Engineer: How does a small helical binder grip a surface where charged and polar side chains lie among aromatic rings, valines and glycines? It has to satisfy the polar groups while covering the greasy ones. The target is a putative TetR family transcriptional regulator from Actinomycetes.

Target sequence: MAESTRRTEIMEAVERLLTRGGINAVTMRAVAAEADVSLRLVQYYGSTKDELLEAVLDRLANKSVERWQARARQQGYESPLEVIKAFLDEALPTDRESQDFHRVGVSMEGLAITDPDMAGRAYQKHLSGLGDHLSGVLQSSGLSATAARCLAMEVMGLAHGVGTLLMAGQLSETDAQTLNRNYLERLGPQLPP

Starting minibinder: SLYYVYKEMAKYAKESPELQKYFKEFLELLKKADLKDSEDIRELYKIYRKFMRALRKVEKAQQ

The two are predicted to dock like this:
Amino acid sequence: MAESTRRTEIMEAVERLLTRGGINAVTMRAVAAEADVSLRLVQYYGSTKDELLEAVLDRLANKSVERWQARARQQGYESPLEVIKAFLDEALPTDRESQDFHRVGVSMEGLAITDPDMAGRAYQKHLSGLGDHLSGVLQSSGLSATAARCLAMEVMGLAHGVGTLLMAGQLSETDAQTLNRNYLERLGPQLPP
Amino acid sequence: SLYYVYKEMAKYAKESPELQKYFKEFLELLKKADLKDSEDIRELYKIYRKFMRALRKVEKAQQ
Repeated sequence: MAESTRRTEIMEAVERLLTRGGINAVTMRAVAAEADVSLRLVQYYGSTKDELLEAVLDRLANKSVERWQARARQQGYESPLEVIKAFLDEALPTDRESQDFHRVGVSMEGLAITDPDMAGRAYQKHLSGLGDHLSGVLQSSGLSATAARCLAMEVMGLAHGVGTLLMAGQLSETDAQTLNRNYLERLGPQLPP
Repeated sequence: SLYYVYKEMAKYAKESPELQKYFKEFLELLKKADLKDSEDIRELYKIYRKFMRALRKVEKAQQ
């Protein structure tokens, strides 16, 4: 089903605010102004900033998985190594959408650590779903359920860490790509063909 | 979770008879599957992999 035009406009406004000023730029009133709608309409789709951020995270995560799925189709995914390569390539925050996803995810993670009452349920749900999906694809490539889950968690951890270091200015894009390639080279001999 | 699998398959299934066939096979198996059984999950993802391979062929033909 297509989203309503109003909901889409509001979510896109939140994404634009994130791009220009980060998570602190996102307020209920700023979203209303950016989307050119009433504050009441914004509150209908998210009664608090946290609810709006959770909705935007869900939207960005869905886009990210769709992009990963498209990349996997182009590269092939007959082997576990191909699956992992496509995941790492897509997870690296080198374009606007992937950078927005990484920022929102890190912010929700940081809030959960510093204020447990503000736990990002959508972020936790996304991580769990992503882990399950990556594990399922790896199992279809020949790994046992346990091995696939462990590898999925390892890969997600690497992707998160490399992406954070890239966005924090500690790695160039080229160095991040080299780090991922070296990981794949070390990993490949340990996986079934 | 099967959410991302279902969403992708539903989006593209009508693009070829082969894709429709795999989506139908997936849905038929899903009706019988125990989602806590790793063997059933593995079998569902095998159909998904076949679907993805078929979709790649459709996408390449459109380039």

Analyst: The binder lays helices 1 and 3 against a mostly helical site, which includes target Gln69, Arg73, Tyr77 and His133. Every structure and binding outcome here is computed, and none is measured.

Engineer: The first step pairs K11S with R49I. Binder Lys11, on helix 1, grazes target Glu66, while binder Arg49, on helix 3, rests against and hydrogen-bonds to target Tyr77 and Ser140. Is the variant stronger or weaker than the start?

Analyst: Neither, it is predicted to be about on par, so the start remains the incumbent. Ser11 has no stable partner, and Ile49 lies against target Tyr77 and Val137. New nonpolar contact may offset the lost hydrogen bonds.

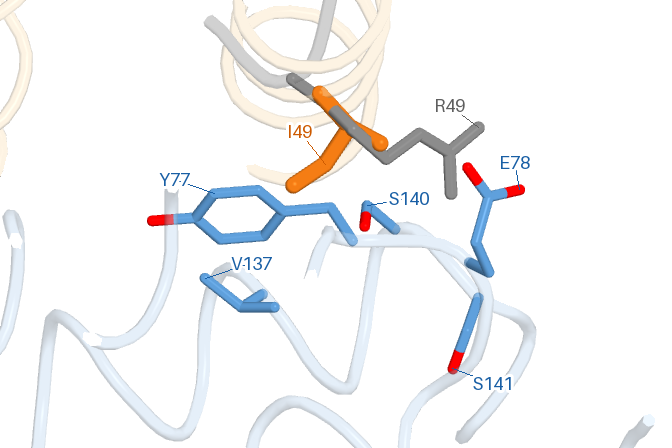
R49I near target Tyr77, Val137 and Ser140, with the old side chain gray, the new one orange and target residues blue. Here and below, any dashes link polar atoms that lie close in one sampled model; the description keeps to bonds found in a majority of the models.

Engineer: Binder Arg53 makes a backbone hydrogen bond to target Tyr77 and a salt bridge with Glu78. Should R53L bind worse than the incumbent?

Analyst: No, it is expected to bind about the same, and it is not kept. Leu53 leans on target Tyr77, perhaps making up for the salt bridge.

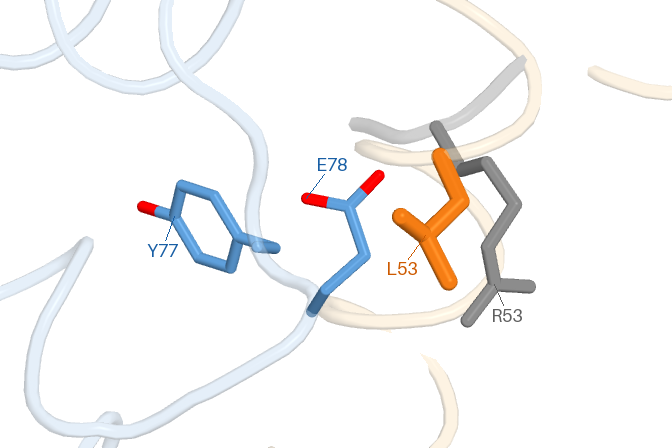
R53L beside target Tyr77 and Glu78.

Engineer: Binder Tyr45, on helix 3, hydrogen-bonds to target His133 and covers His133, Gly136 and Val137. Should I expect Y45R to boost binding?

Analyst: No, expect a steep decline. The variant cannot be placed reliably, so its contacts are unknown. A flexible, charged chain probably makes a poor cover for this largely nonpolar patch.

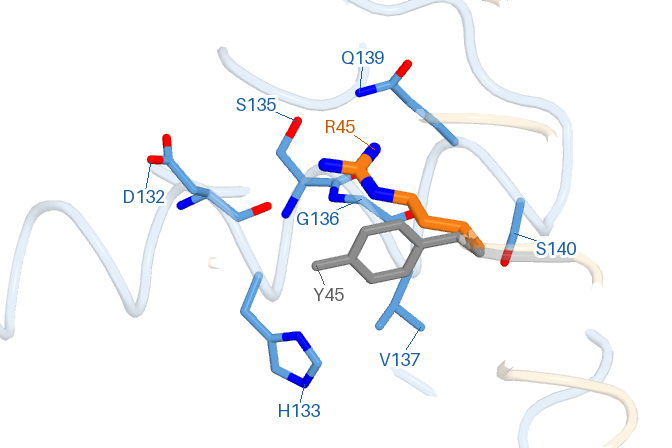
Y45R laid onto the earlier design's pose, near target His133, Gly136 and Val137.

Engineer: Y45H keeps an aromatic ring facing that same patch. Is it stronger or weaker than the incumbent?

Analyst: Weaker, by prediction, and again the pose is uncertain. Histidine is smaller and more polar than tyrosine, so it may cover the surface less well.

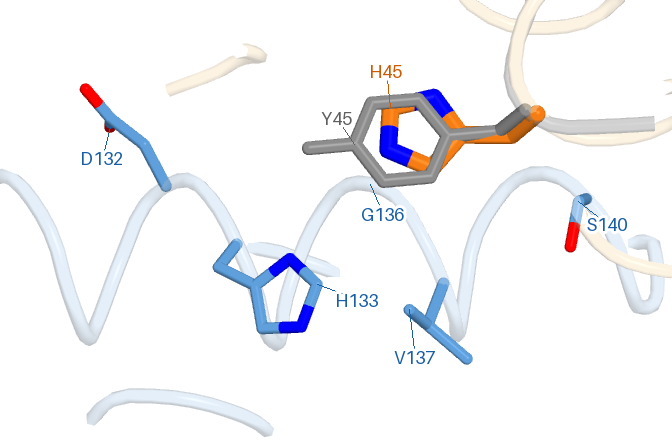
Y45H near target His133, Gly136 and Val137.

Engineer: Y45D puts a short acid in place of that tyrosine. Should it bind worse?

Analyst: Yes, it is predicted to be far worse, with no dependable placement. Aspartate lacks the ring and is costly to strip of water. Together, these substitutions suggest that the patch prefers a broad, uncharged side chain. Tyr45 stays.

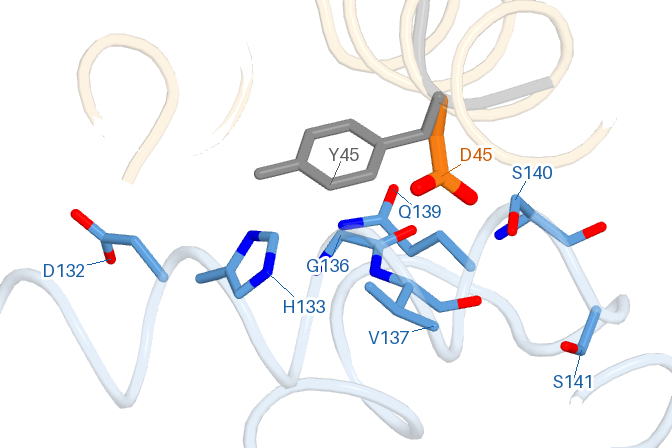
Y45D laid onto the earlier design's pose, near target Asp132, His133, Gly136 and Val137.

Engineer: Binder Glu8, on helix 1, hydrogen-bonds to target Gln69 and forms a salt bridge with Arg73. Binder Phe51, on helix 3, has no lasting target contact. Should I expect E8M with F51L to boost binding?

Analyst: No, expect a large decline, with no trustworthy pose. Methionine cannot replace the glutamate's polar bonds, which is a plausible cause, but F51L could also disturb the binder's own packing.

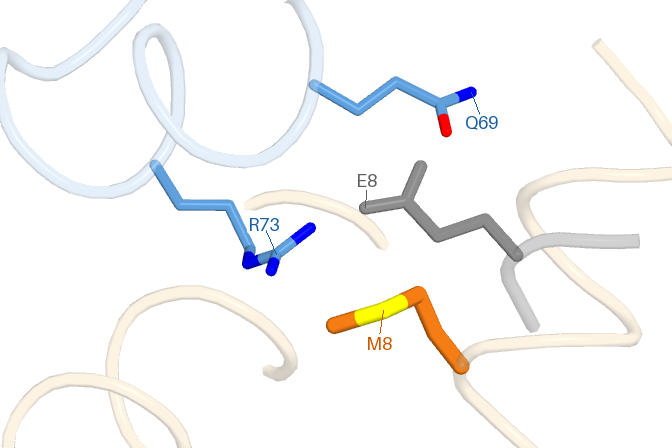
E8M laid onto the earlier design's pose, beside target Gln69 and Arg73.

Engineer: Binder Val5, on helix 1, only brushes target His133. Is V5A stronger or weaker?

Analyst: Much stronger in the predictions, and it becomes the incumbent. Ala5 still only brushes His133, but binder Tyr4 now settles against target Gly129 and Leu130, and binder Arg42 reaches target Gln139. Some hydrogen bonds to target Gln69 and Tyr77 go. The smaller side chain may let helix 1 seat better.

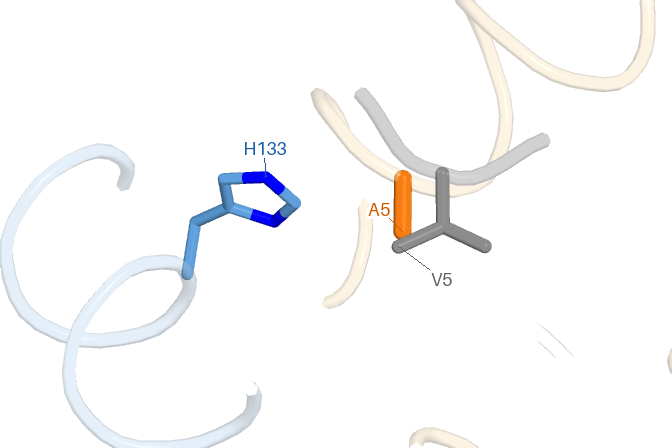
V5A beside target His133.

Engineer: The next step joins S1K and R56Y. Binder Ser1, at the chain's tip, bonds through its backbone to target Asp132. Binder Arg56, on helix 3, lies along target Arg73, hydrogen-bonds to the backbones of Arg73 and Gln74, and pairs with Glu78. Should the variant bind worse?

Analyst: Yes, the computed binding is far worse. Lys1 hardly reaches target Asp132, and Tyr56 rests on target Gly76 without the arginine's polar bonds. Losses at either position could be responsible.

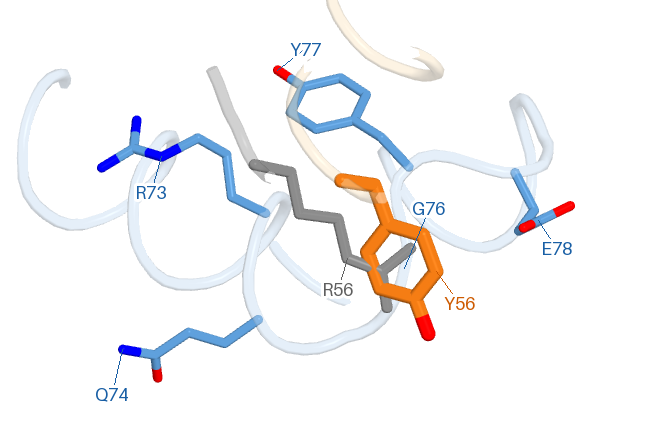
R56Y near target Arg73, Gln74, Gly76 and Glu78.

Engineer: Binder Met52, on helix 3, presses against target Arg73 and Tyr77. Should I expect a boost from M52A?

Analyst: Yes, a boost is predicted, and M52A is carried forward. Ala52 keeps the Tyr77 contact, binder Arg53 gains a hydrogen bond to that residue's backbone, and binder Arg56 meets target Gly76. Removing bulk may bring helix 3 closer to this target loop.

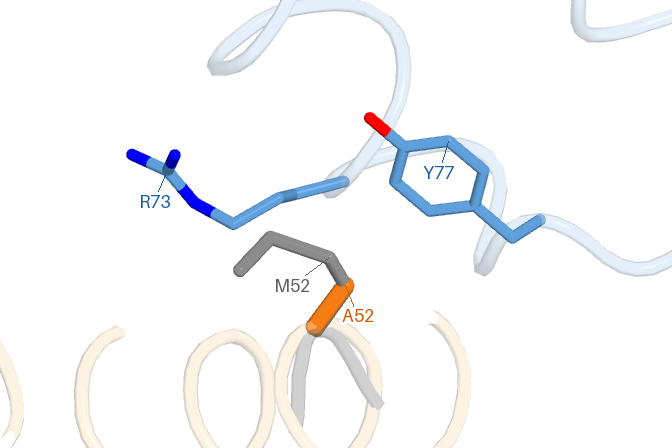
M52A beside target Arg73 and Tyr77.

Engineer: Binder Ile41, on helix 3, just skims target Gly136 and Gln139. Is I41Q stronger or weaker than the incumbent?

Analyst: Weaker, as modelled, so Ile41 stays. Gln41 makes no persistent target contact, and so small a change in contacts does not explain the decline.

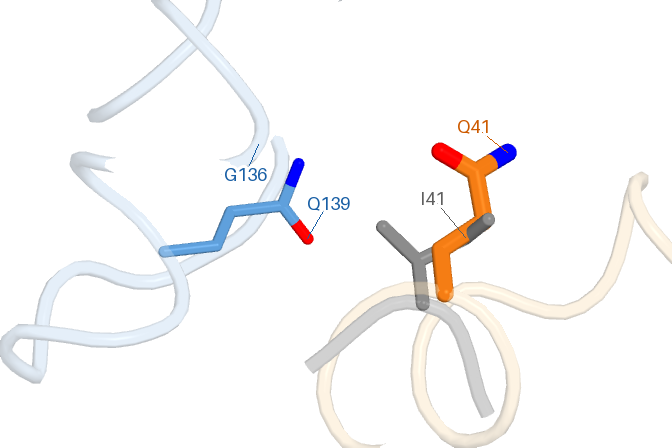
I41Q near target Gly136 and Gln139.

Engineer: Binder Arg49 now touches target Ser140 and hydrogen-bonds to the backbones of Tyr77 and Ser140. Binder Arg53 bonds to the backbones of target Gly76 and Tyr77. Should R49V with R53K bind worse?

Analyst: No, it is expected to bind better, and both mutations join the incumbent. Val49 and Lys53 each lie against target Tyr77, and binder Ala52 picks up target Arg73, though binder Tyr48 stops packing against Tyr77. Valine and the lysine's hydrocarbon stem may suit that ring, but neither mutation can be credited alone.

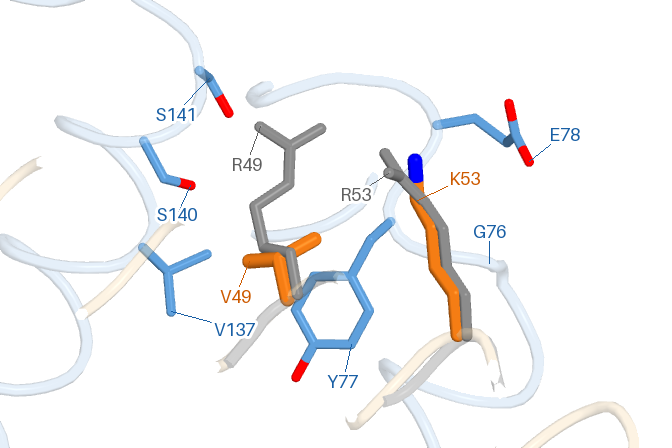
R49V and R53K near target Gly76, Tyr77 and Ser140.

Engineer: Binder Ala52 sits against target Arg73 and Tyr77, and binder Arg56 against target Arg73, Gln74 and Gly76. Should I expect A52L with R56F to boost binding?

Analyst: No, expect a sharp decline. Both positions lose target Arg73 while keeping their other partners, and binder Tyr3 and Tyr4 lose hydrogen bonds to target Asn62 and His126. The bulky pair may shift the whole binder.

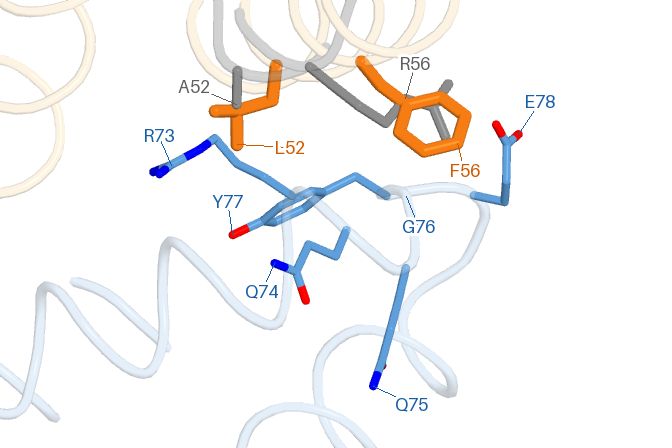
A52L and R56F near target Arg73, Gln74, Gly76 and Tyr77.

Engineer: A5V with K53R restores two starting residues. Binder Ala5 lightly contacts target Gln69 and His133, and binder Lys53 rests on target Tyr77. Stronger or weaker?

Analyst: The prediction is weaker. Val5 makes the same faint contacts, while Arg53 trades packing for a hydrogen bond to the Tyr77 backbone. The earlier V5A result makes valine the likelier cause, though this step does not separate them.

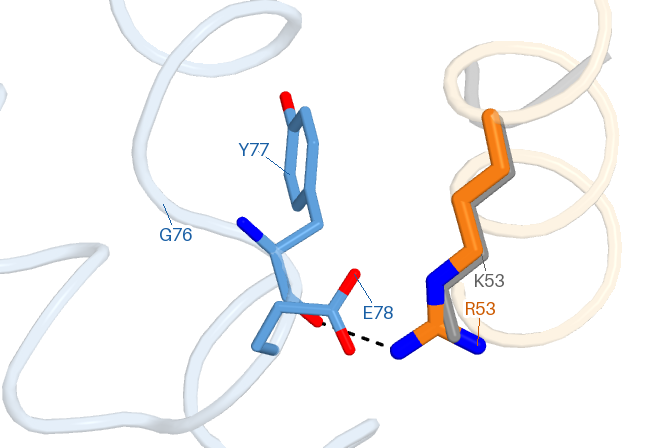
K53R near target Gly76, Tyr77 and Glu78.

Engineer: Binder Leu55, on helix 3, leans on target Arg73. Should L55F bind worse than the incumbent?

Analyst: No, it is modelled as about the same, and Leu55 stays. Phe55 also lies against Arg73, while binder Ala52 loses its contact there. The ring seems to add nothing overall.

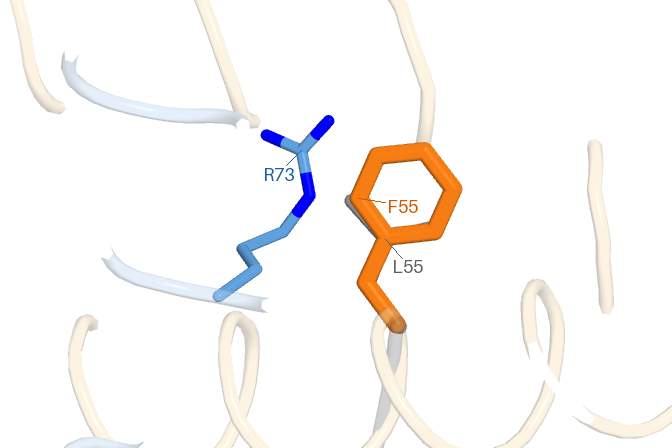
L55F beside target Arg73.

Engineer: Binder Lys11 now forms a salt bridge with target Glu66, and binder Arg56 still meets target Arg73, Gln74 and Gly76. Should I expect a boost from K11Q with R56K?

Analyst: No, expect no real change, so the incumbent holds. Gln11 scarcely reaches Glu66, and Lys56 keeps the Arg73 and Gln74 contacts. Another long, positive side chain can apparently stand in for the arginine.

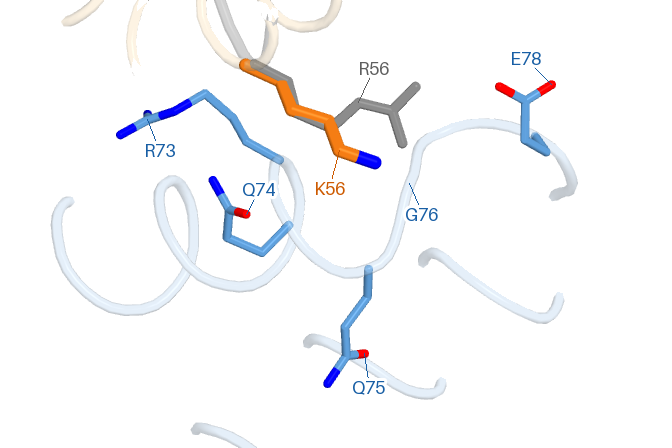
R56K near target Arg73, Gln74 and Gly76.

Engineer: On helix 3, binder Lys46 touches target Ser140, and binder Leu55 touches target Arg73. Is K46G with L55I stronger or weaker?

Analyst: Far weaker, by prediction. Gly46 nearly loses Ser140, Ile55 keeps Arg73, and binder Tyr3 and Tyr4 lose contacts with target Asn62 and Leu130. Glycine and, less severely, beta-branched isoleucine are poorer helix formers than the residues they replace, so helix 3 may be less stable.

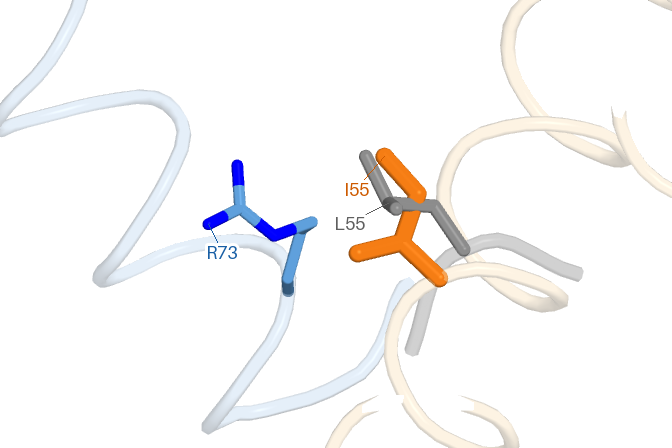
L55I beside target Arg73.

Engineer: K11S by itself removes the binder lysine that pairs with target Glu66. Should it bind worse?

Analyst: No, predicted binding is about the same, and the incumbent stays. Ser11 finds no regular partner. The salt bridge seems dispensable, perhaps because binder Lys7 also pairs with Glu66.

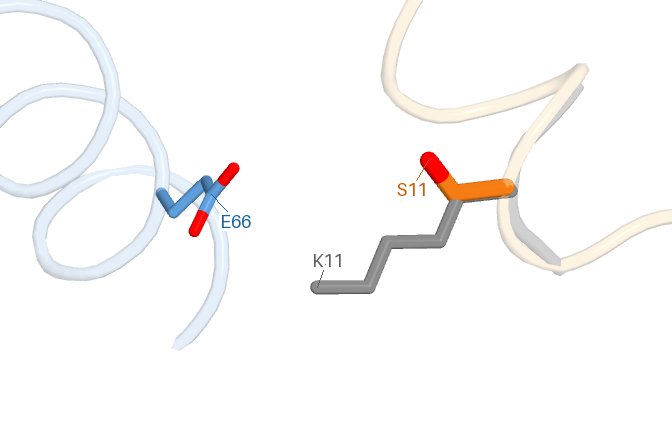
K11S near target Glu66.

Engineer: Which design comes out best overall?

Analyst: The one carrying V5A, R49V, M52A and R53K. It is predicted to bind far better than the start, with a confidently modelled interface.

Its sequence: SLYYAYKEMAKYAKESPELQKYFKEFLELLKKADLKDSEDIRELYKIYVKFAKALRKVEKAQQ

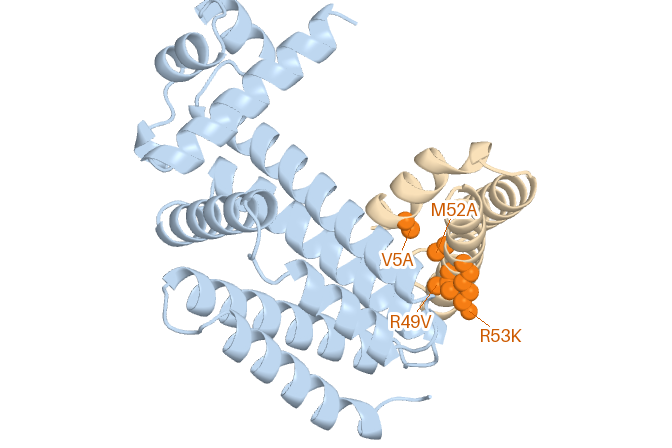
The whole final complex, with the target pale blue, the binder pale orange and side chains that differ from the start as orange spheres.

Engineer: What does this target want from a binder?

Analyst: The predictions favor aromatic cover around target His133, supplied by binder Tyr4, Tyr45 and Tyr48. Only Tyr45 is probed directly, and it outperforms arginine, histidine and aspartate. Around target Arg73, the best design pairs the charge with binder Glu8 and Glu59 and packs Leu55 alongside, where phenylalanine does about as well.

They also favor small side chains at binder positions 5 and 52, where alanine appears to let the neighbors make closer contact, and Val49 together with Lys53 against target Tyr77. Binder position 56 does best with a long, positive side chain, position 41 prefers isoleucine to glutamine, and position 11 tolerates neutral polar residues.

The predictions argue against restoring bulk at position 5 or putting a charge at 45. With less certainty, because these mutations come in pairs, they also disfavor removing the acid at 8, placing a ring at 56 or introducing glycine at 46.